Mutating an antibody Fv against the CS1 type fimbrial major subunit

The target, the CS1 type fimbrial major subunit from Gammaproteobacteria: MPTEAFYVQPIGGDNWISTPQKLAYNPYTKKLDKLSKQMEAKSTIGSITGYLTNPAVMASGSDNIALSVKLGGVALSTTSTEVIKADDAKTGKLLELEVIPADAPVNGYAPGSYQGVVSMIFESEAP

The starting Fv, numbered sequentially along each chain: VH: EVKLEESGGGLVQPGGSMKLSCAASGFNFSRRNMDWVRQSPEKGLEWVAEIETKSEGYAIHYAESVKGRFTVSRDDSKSSVYLQMNSLRAEDTGIYYCSGVLFYYWGQGTLVTVSA VL: QVVLTQSPGIMSASPGEKVTITCSASSSTSDLYWFQQKPGTSPKLWIYSTSTRASGVPARFRGSGSGTSYSLTISRMEAEDAATYYCQQDKDGIWTFGGGTKLEIK

The predicted pose of the binder on its target:
Amino acid sequence: MPTEAFYVQPIGGDNWISTPQKLAYNPYTKKLDKLSKQMEAKSTIGSITGYLTNPAVMASGSDNIALSVKLGGVALSTTSTEVIKADDAKTGKLLELEVIPADAPVNGYAPGSYQGVVSMIFESEAP
Amino acid sequence: EVKLEESGGGLVQPGGSMKLSCAASGFNFSRRNMDWVRQSPEKGLEWVAEIETKSEGYAIHYAESVKGRFTVSRDDSKSSVYLQMNSLRAEDTGIYYCSGVLFYYWGQGTLVTVSA
Amino acid sequence: QVVLTQSPGIMSASPGEKVTITCSASSSTSDLYWFQQKPGTSPKLWIYSTSTRASGVPARFRGSGSGTSYSLTISRMEAEDAATYYCQQDKDGIWTFGGGTKLEIK
């Protein structure tokens, strides 16, 4: 019987994906830390592609900080992009999820409480 | 907290049989491939076997050195993976680890000694 | 089956020295894993996807390479880095490990 598997998920039992994550601010470097999480991805169907449903940002009122989102070193955008080729996806791969805040402008980040949601969609289709 | 706990090792004569168990907790066991890896001073780390998930038909892969002699199995309801070892040889002596999530998690290992 | 050959088999380094351990594959691989193991403990995944550090791995560790040639580099040796390091790869559902490199502190 043919079998199919497809998933992109955290590696541990901790359900961090459904809880708020904090990007710490370092006042000495004046930079926000990135989010770095370990993921597992596998597909016996074909390659794995990914996209963001909306541009990734966090906001405080009218002030925004853009977020770069990478999975396995591949930048995700609102355009679907291949993350893992079919041959690599068959056996499964560990991947790093990074959410990287943009650097502060010349005058630093505007003060505020910044919040946002990163919404990702992953797909796998036979060639 | 992820835990993998091997058991069932011990002393066995050449040609004998032994069954190892590994109990898992702290992750979605039924959706993860599980592997057995062994270690000896002479050979270092050596992958032994992998059993895939139910959605993959419980497909199994063996190292050539153990094919035909070892059988891997799993019981998803008990979150456990097993290694049945038959026709044991001196070169099968070593510490046997179970490992999961693409070798991210490892148990403490169980010692198997094959000696006359 | 892909054979991974590690070099050197054993080496010593003084604190602060740069350390490079190599892993050579008998045929081209797409990805490489590294494991650290200290006596009396289980192996720990150290590097995956050739160059990505596992959680908690110090930034002084760097993995690199492609094809048949891979390396693990420690930019500045520390006493806690003394361990045996193994490379690993898979091809066609068959996993293989290198023979290991024992790294000692001088």

All structures and effects on binding here are computed predictions, not measurements.

The first design makes VL R53L in CDR-L2, where the arginine only grazes the target's Gln38. With this mutation, the predicted verdict for binding is essentially no change. Leucine finds no lasting contact, and the arginine probably had little to lose. The starting Fv remains the template.

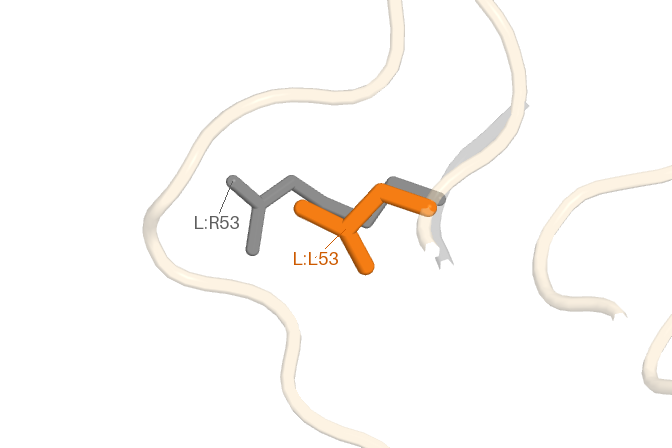
VL R53L, with no target residue near enough to draw; close-ups show the old side chain in gray, the new in orange and target residues in blue. In every panel, a dashed line is a polar contact in that particular model; the discussion ignores those that don't recur across predictions.

Next door, VL T52I replaces a threonine that rests against the target's Glu96. The variant shows a predicted affinity loss and is dropped. It has no reliable modelled pose, but a larger, wholly nonpolar side chain may be a poor neighbour for a carboxylate.

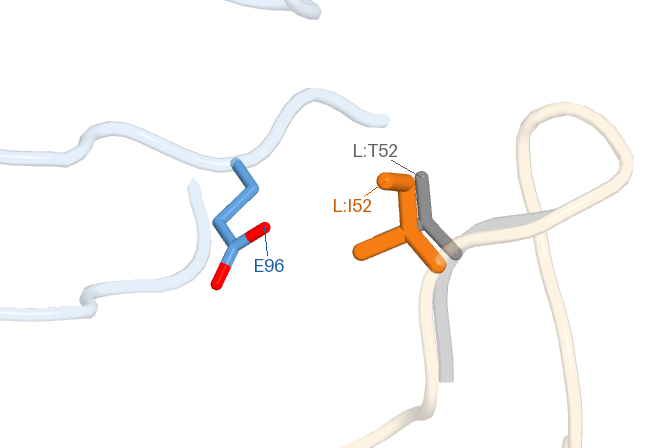
VL T52I with the target's Glu96.

VH S55A and VL S30D come together. VH Ser55, in CDR-H2, hydrogen bonds through its backbone to the target's Thr3, while VL Ser30, in CDR-L1, brushes the target's Asp88. The pair renders the binder neither more nor less potent in the prediction, so neither is kept. Ala55 settles against the target's Ala5 and VH Asn33 gains a hydrogen bond to the target's Lys42, but Asp30 puts a like charge near Asp88. These effects may cancel, or each may be small.

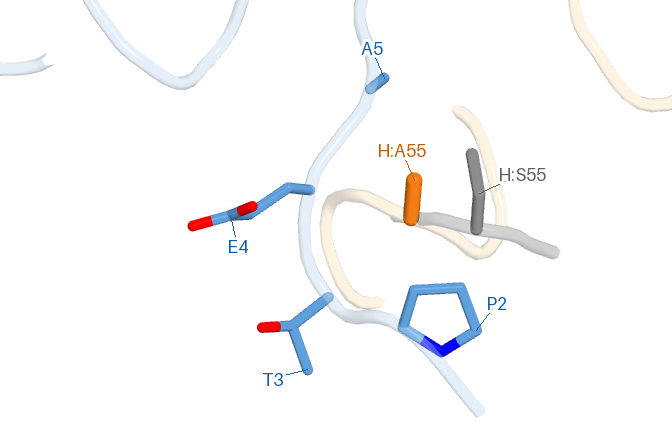
VH S55A with the target's Pro2, Thr3, Glu4 and Ala5.

In CDR-H3, VH Val101 lies against the target's Ile11. If V101W is introduced, the predicted verdict is severe impairment, and the template keeps valine. No dependable pose emerges. The indole ring is probably too bulky for this space.

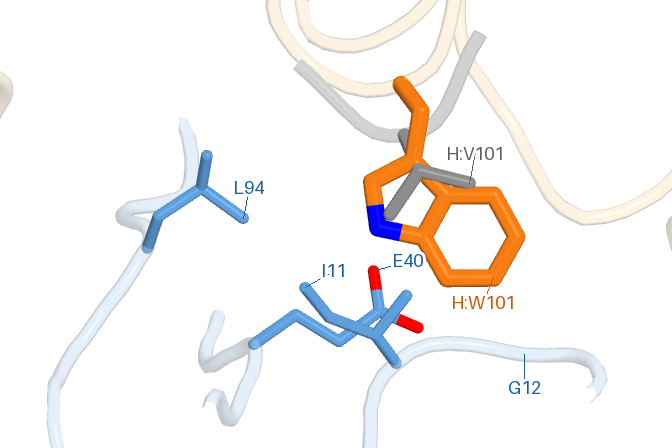
VH V101W with the target's Ile11, Gly12, Glu40 and Leu94.

The next design combines VH L102E and VL Y48R. Leu102, in CDR-H3, nestles among the target's Glu40, Gly92, Lys93 and Leu94. Tyr48, a framework residue, hydrogen bonds to the target's Gln38 and covers Gln38, Leu94 and Leu95. The variant suffers a large predicted affinity loss and is discarded. Its placement on the target is uncertain. Both mutations bring charge to a partly hydrophobic patch, though this design cannot divide the blame.

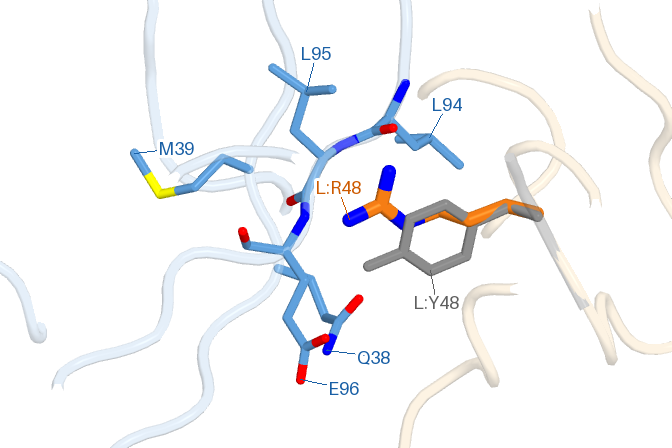
VL Y48R, laid onto the template's pose, with the target's Gln38, Met39, Leu94, Leu95 and Glu96.

VH L102N swaps that same leucine, next to the target's Leu94, for a neutral amide. It renders the binder much less potent in the prediction and is not kept. With no trustworthy pose, the reason is an inference: asparagine is shorter and polar, and probably cannot replace leucine's hydrophobic contact.

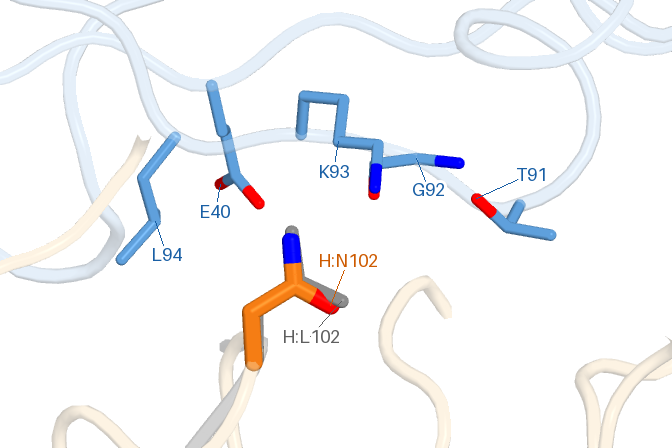
VH L102N with the target's Glu40, Thr91, Gly92, Lys93 and Leu94.

VL Gly93, in CDR-L3, has no persistent contact with the target. With G93V, the expected verdict for binding is no real change, and glycine stays. Valine does reach the target's Thr91, but this contact appears to be worth little.

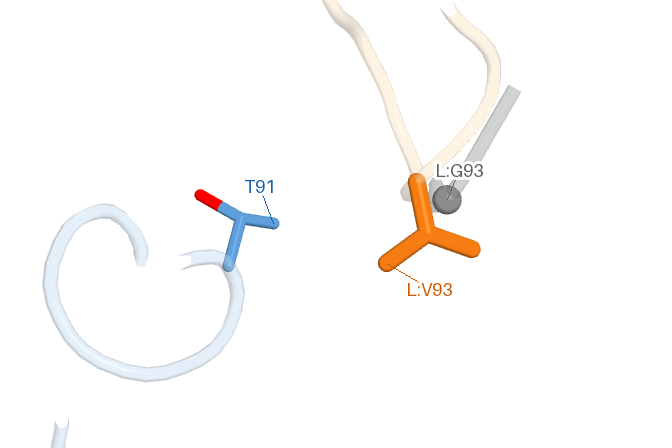
VL G93V with the target's Thr91.

VH L102E now appears alone, replacing the leucine that sits between the target's Glu40 and Leu94. The variant shows a large predicted affinity loss and is set aside, again without a reliable pose. A carboxylate near Glu40 may be repelled, but since asparagine also fares badly, lost hydrophobic contact is the likelier shared cause. This mutation could account for the earlier double mutant's result, leaving the effect of VL Y48R unknown.

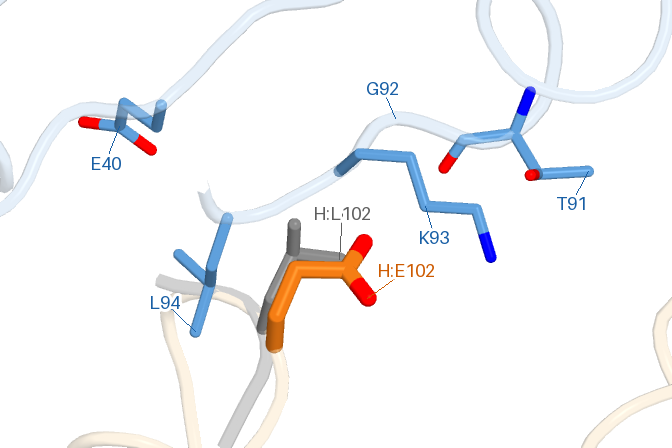
VH L102E with the target's Glu40, Thr91, Gly92, Lys93 and Leu94.

VH R31L and VH V101I are made together. Arg31, in CDR-H1, skims the target's Tyr7 and Gln9, and Val101 contacts the target's Ile11. The pair renders the binder more potent in the prediction and becomes the template. The Leu31 backbone hydrogen bonds to Tyr7, while Ile101 lightly touches the target's Gly12, Glu40 and Leu94. Elsewhere, VH Asn33, Ser55 and Glu56 gain contacts with the target's Lys42, Thr3 and Thr44 respectively, while VH Arg32 loses Gln9 and Pro10, and VH Tyr105 loses Gly12. The interface seems to resettle, and neither mutation can be credited alone.

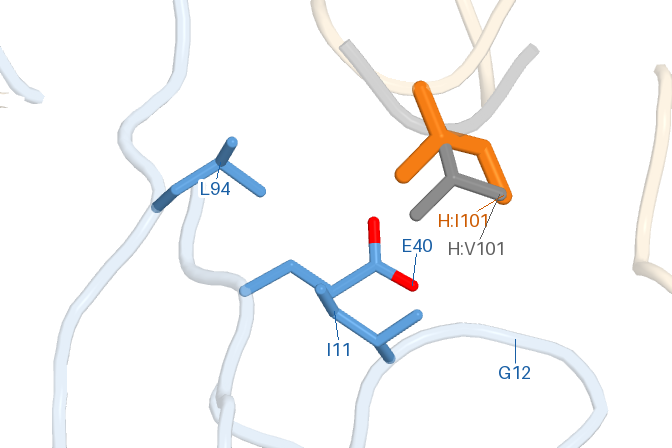
VH V101I with the target's Ile11, Gly12, Glu40 and Leu94.

In CDR-H2, VH Glu56 forms a salt bridge with the target's Lys42 and leans on Thr44. If E56N is introduced, the predicted verdict is impairment, so the template is unchanged. Asparagine only just reaches either residue, and Lys42 presumably misses its acidic partner.

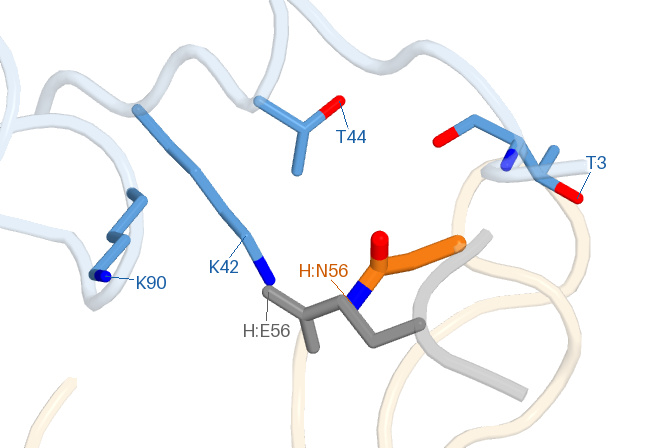
VH E56N with the target's Thr3, Lys42, Thr44 and Lys90.

In the same loop, VH T53D replaces a threonine in faint contact with the target's Lys42. The variant brings a predicted affinity gain and becomes the template. Asp53 forms a salt bridge with the lysine, the likely source of the benefit. VH Val2 also meets the target's Gly12 and VH Arg32 hydrogen bonds to Tyr7, while the contacts just gained by VH Asn33, Ser55 and Glu56 fall away.

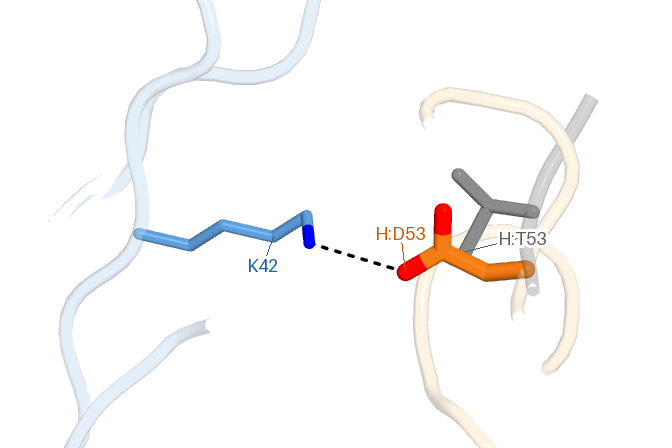
VH T53D with the target's Lys42.

VH E56N returns on this template, where Glu56 still has its salt bridge to the target's Lys42. This time it renders the binder more potent in the prediction, and it is carried forward. Asn56 hydrogen bonds to Lys42 and to the backbone of the target's Lys90. VH Ser55 also bonds to Lys42, although the new Val2 and Arg32 contacts disappear. With Asp53 supplying the charge, a second acid is probably redundant, and a neutral amide can donate hydrogen bonds as well as accept them. A mutation's value depends on its neighbours.

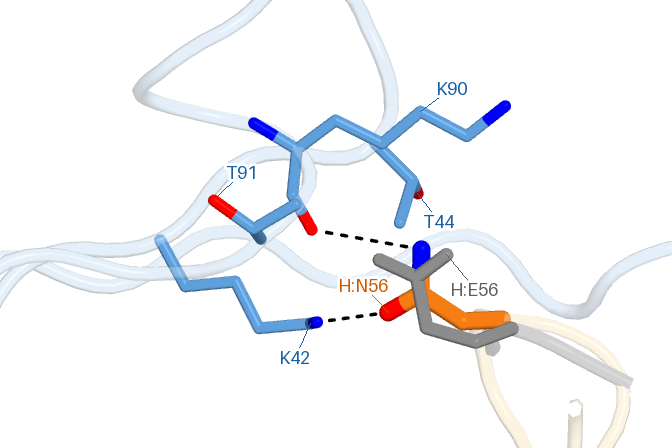
VH E56N with the target's Lys42, Thr44, Lys90 and Thr91.

VL Ser49, in CDR-L2, now only brushes the target's Lys93 and Leu94. With S49D, the predicted verdict for binding is about no change, and serine stays. Asp49 does form a salt bridge with Lys93, but that lysine already pairs with VL Asp31, so another acid may add little.

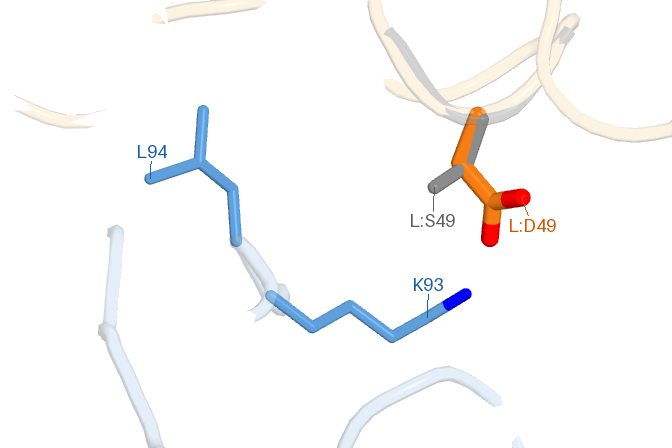
VL S49D with the target's Lys93 and Leu94.

VH S55A, alone this time, removes the hydroxyl from a serine that hydrogen bonds to the target's Lys42. The variant lands at predicted affinity parity and is not adopted. Alanine tucks against the target's Thr3, Glu4, Ala5 and Thr44. Hydrogen bonds shuffle too: VH Asn56 lets go of Lys42, and the VH Leu31 backbone switches from Tyr7 to Lys42. Gains and losses seem to balance.

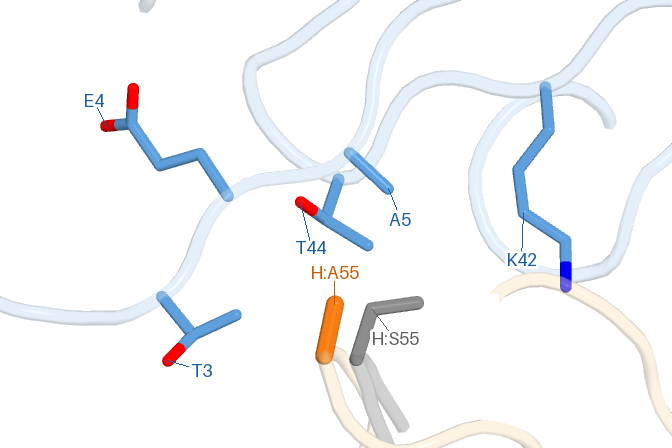
VH S55A with the target's Thr3, Glu4, Ala5, Lys42 and Thr44.

VL R53H revisits the arginine that grazes the target's Gln38. It renders the binder neither more nor less potent in the prediction, so the template stands. The histidine's backbone hydrogen bonds to Gln38 and CDR-H3 gains some packing, while VH Ser55 loses its bond to Lys42. As with leucine, the side chain here seems to matter little.

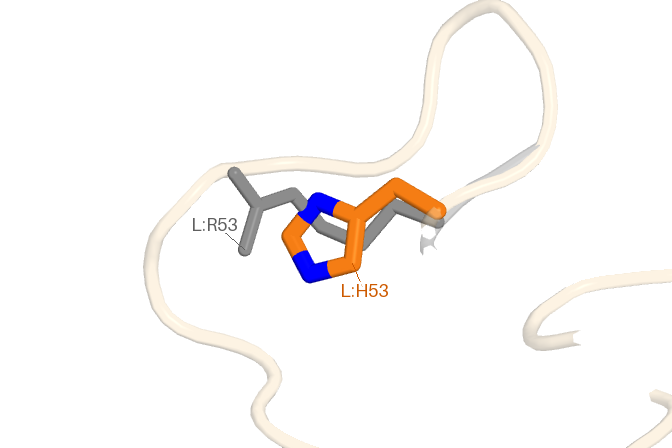
VL R53H, with no target residue near enough to draw.

VH Lys54, in CDR-H2, makes only glancing contact with the target's Thr3. If K54S is introduced, the predicted verdict is no appreciable change, and lysine stays. Serine touches Thr3 just as lightly, suggesting that this position contributes little.

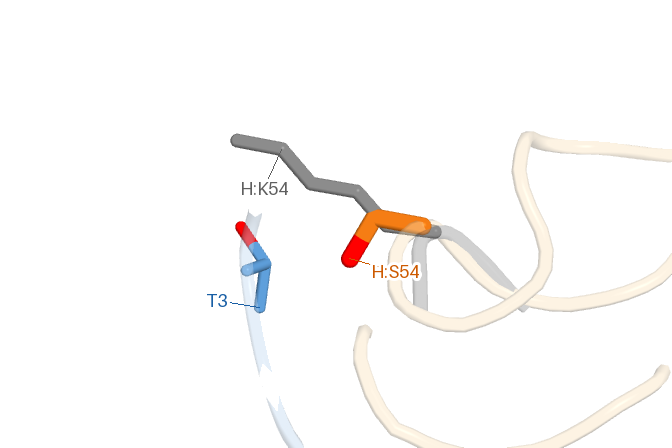
VH K54S with the target's Thr3.

The best design overall carries VH R31L, T53D, E56N and V101I, with VL unchanged. It is predicted to bind far better than the starting Fv, and its interface is modelled with confidence.

Its sequence: VH: EVKLEESGGGLVQPGGSMKLSCAASGFNFSLRNMDWVRQSPEKGLEWVAEIEDKSNGYAIHYAESVKGRFTVSRDDSKSSVYLQMNSLRAEDTGIYYCSGILFYYWGQGTLVTVSA VL: QVVLTQSPGIMSASPGEKVTITCSASSSTSDLYWFQQKPGTSPKLWIYSTSTRASGVPARFRGSGSGTSYSLTISRMEAEDAATYYCQQDKDGIWTFGGGTKLEIK

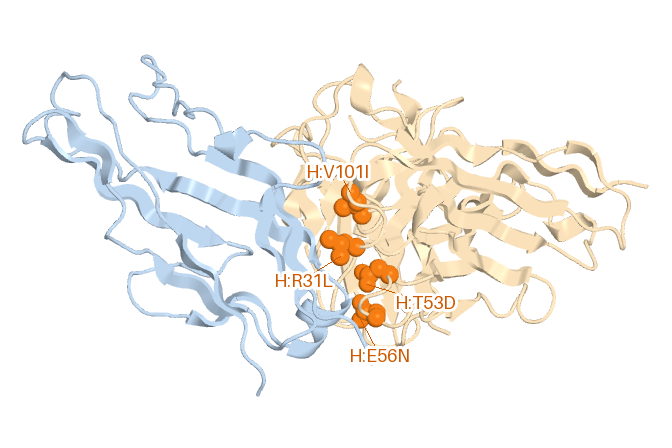
The final complex, with the target in pale blue, the binder in pale orange and side chains that differ from the start as orange spheres.

Against this target, the predictions favor a hydrophobic centre. VH Leu102 lies against the target's Lys93 and Leu94, and polar or acidic replacements are best avoided. VH position 101 suits valine or isoleucine beside the target's Ile11, but not tryptophan. VH Tyr104 covers Ile11 and Gln38, and VL Tyr48 combines packing and hydrogen bonds around Gln38 and Leu94 to Glu96, though neither tyrosine is tested alone. VH Leu31 lies along the target's Tyr7, and threonine is preferred to isoleucine at VL 52, beside the target's Glu96.

Around that centre, the predictions favor one opposite charge for each key charged target residue: VH Arg32 for Glu40, VL Asp31 for Lys93 and VH Asp53 for Lys42. Neutral hydrogen bonding from VH Asn56 helps, but only once Asp53 is in place. A second acid for Lys93, or the swaps tried at VH 54 and 55 and VL 53 and 93, offer little predicted benefit.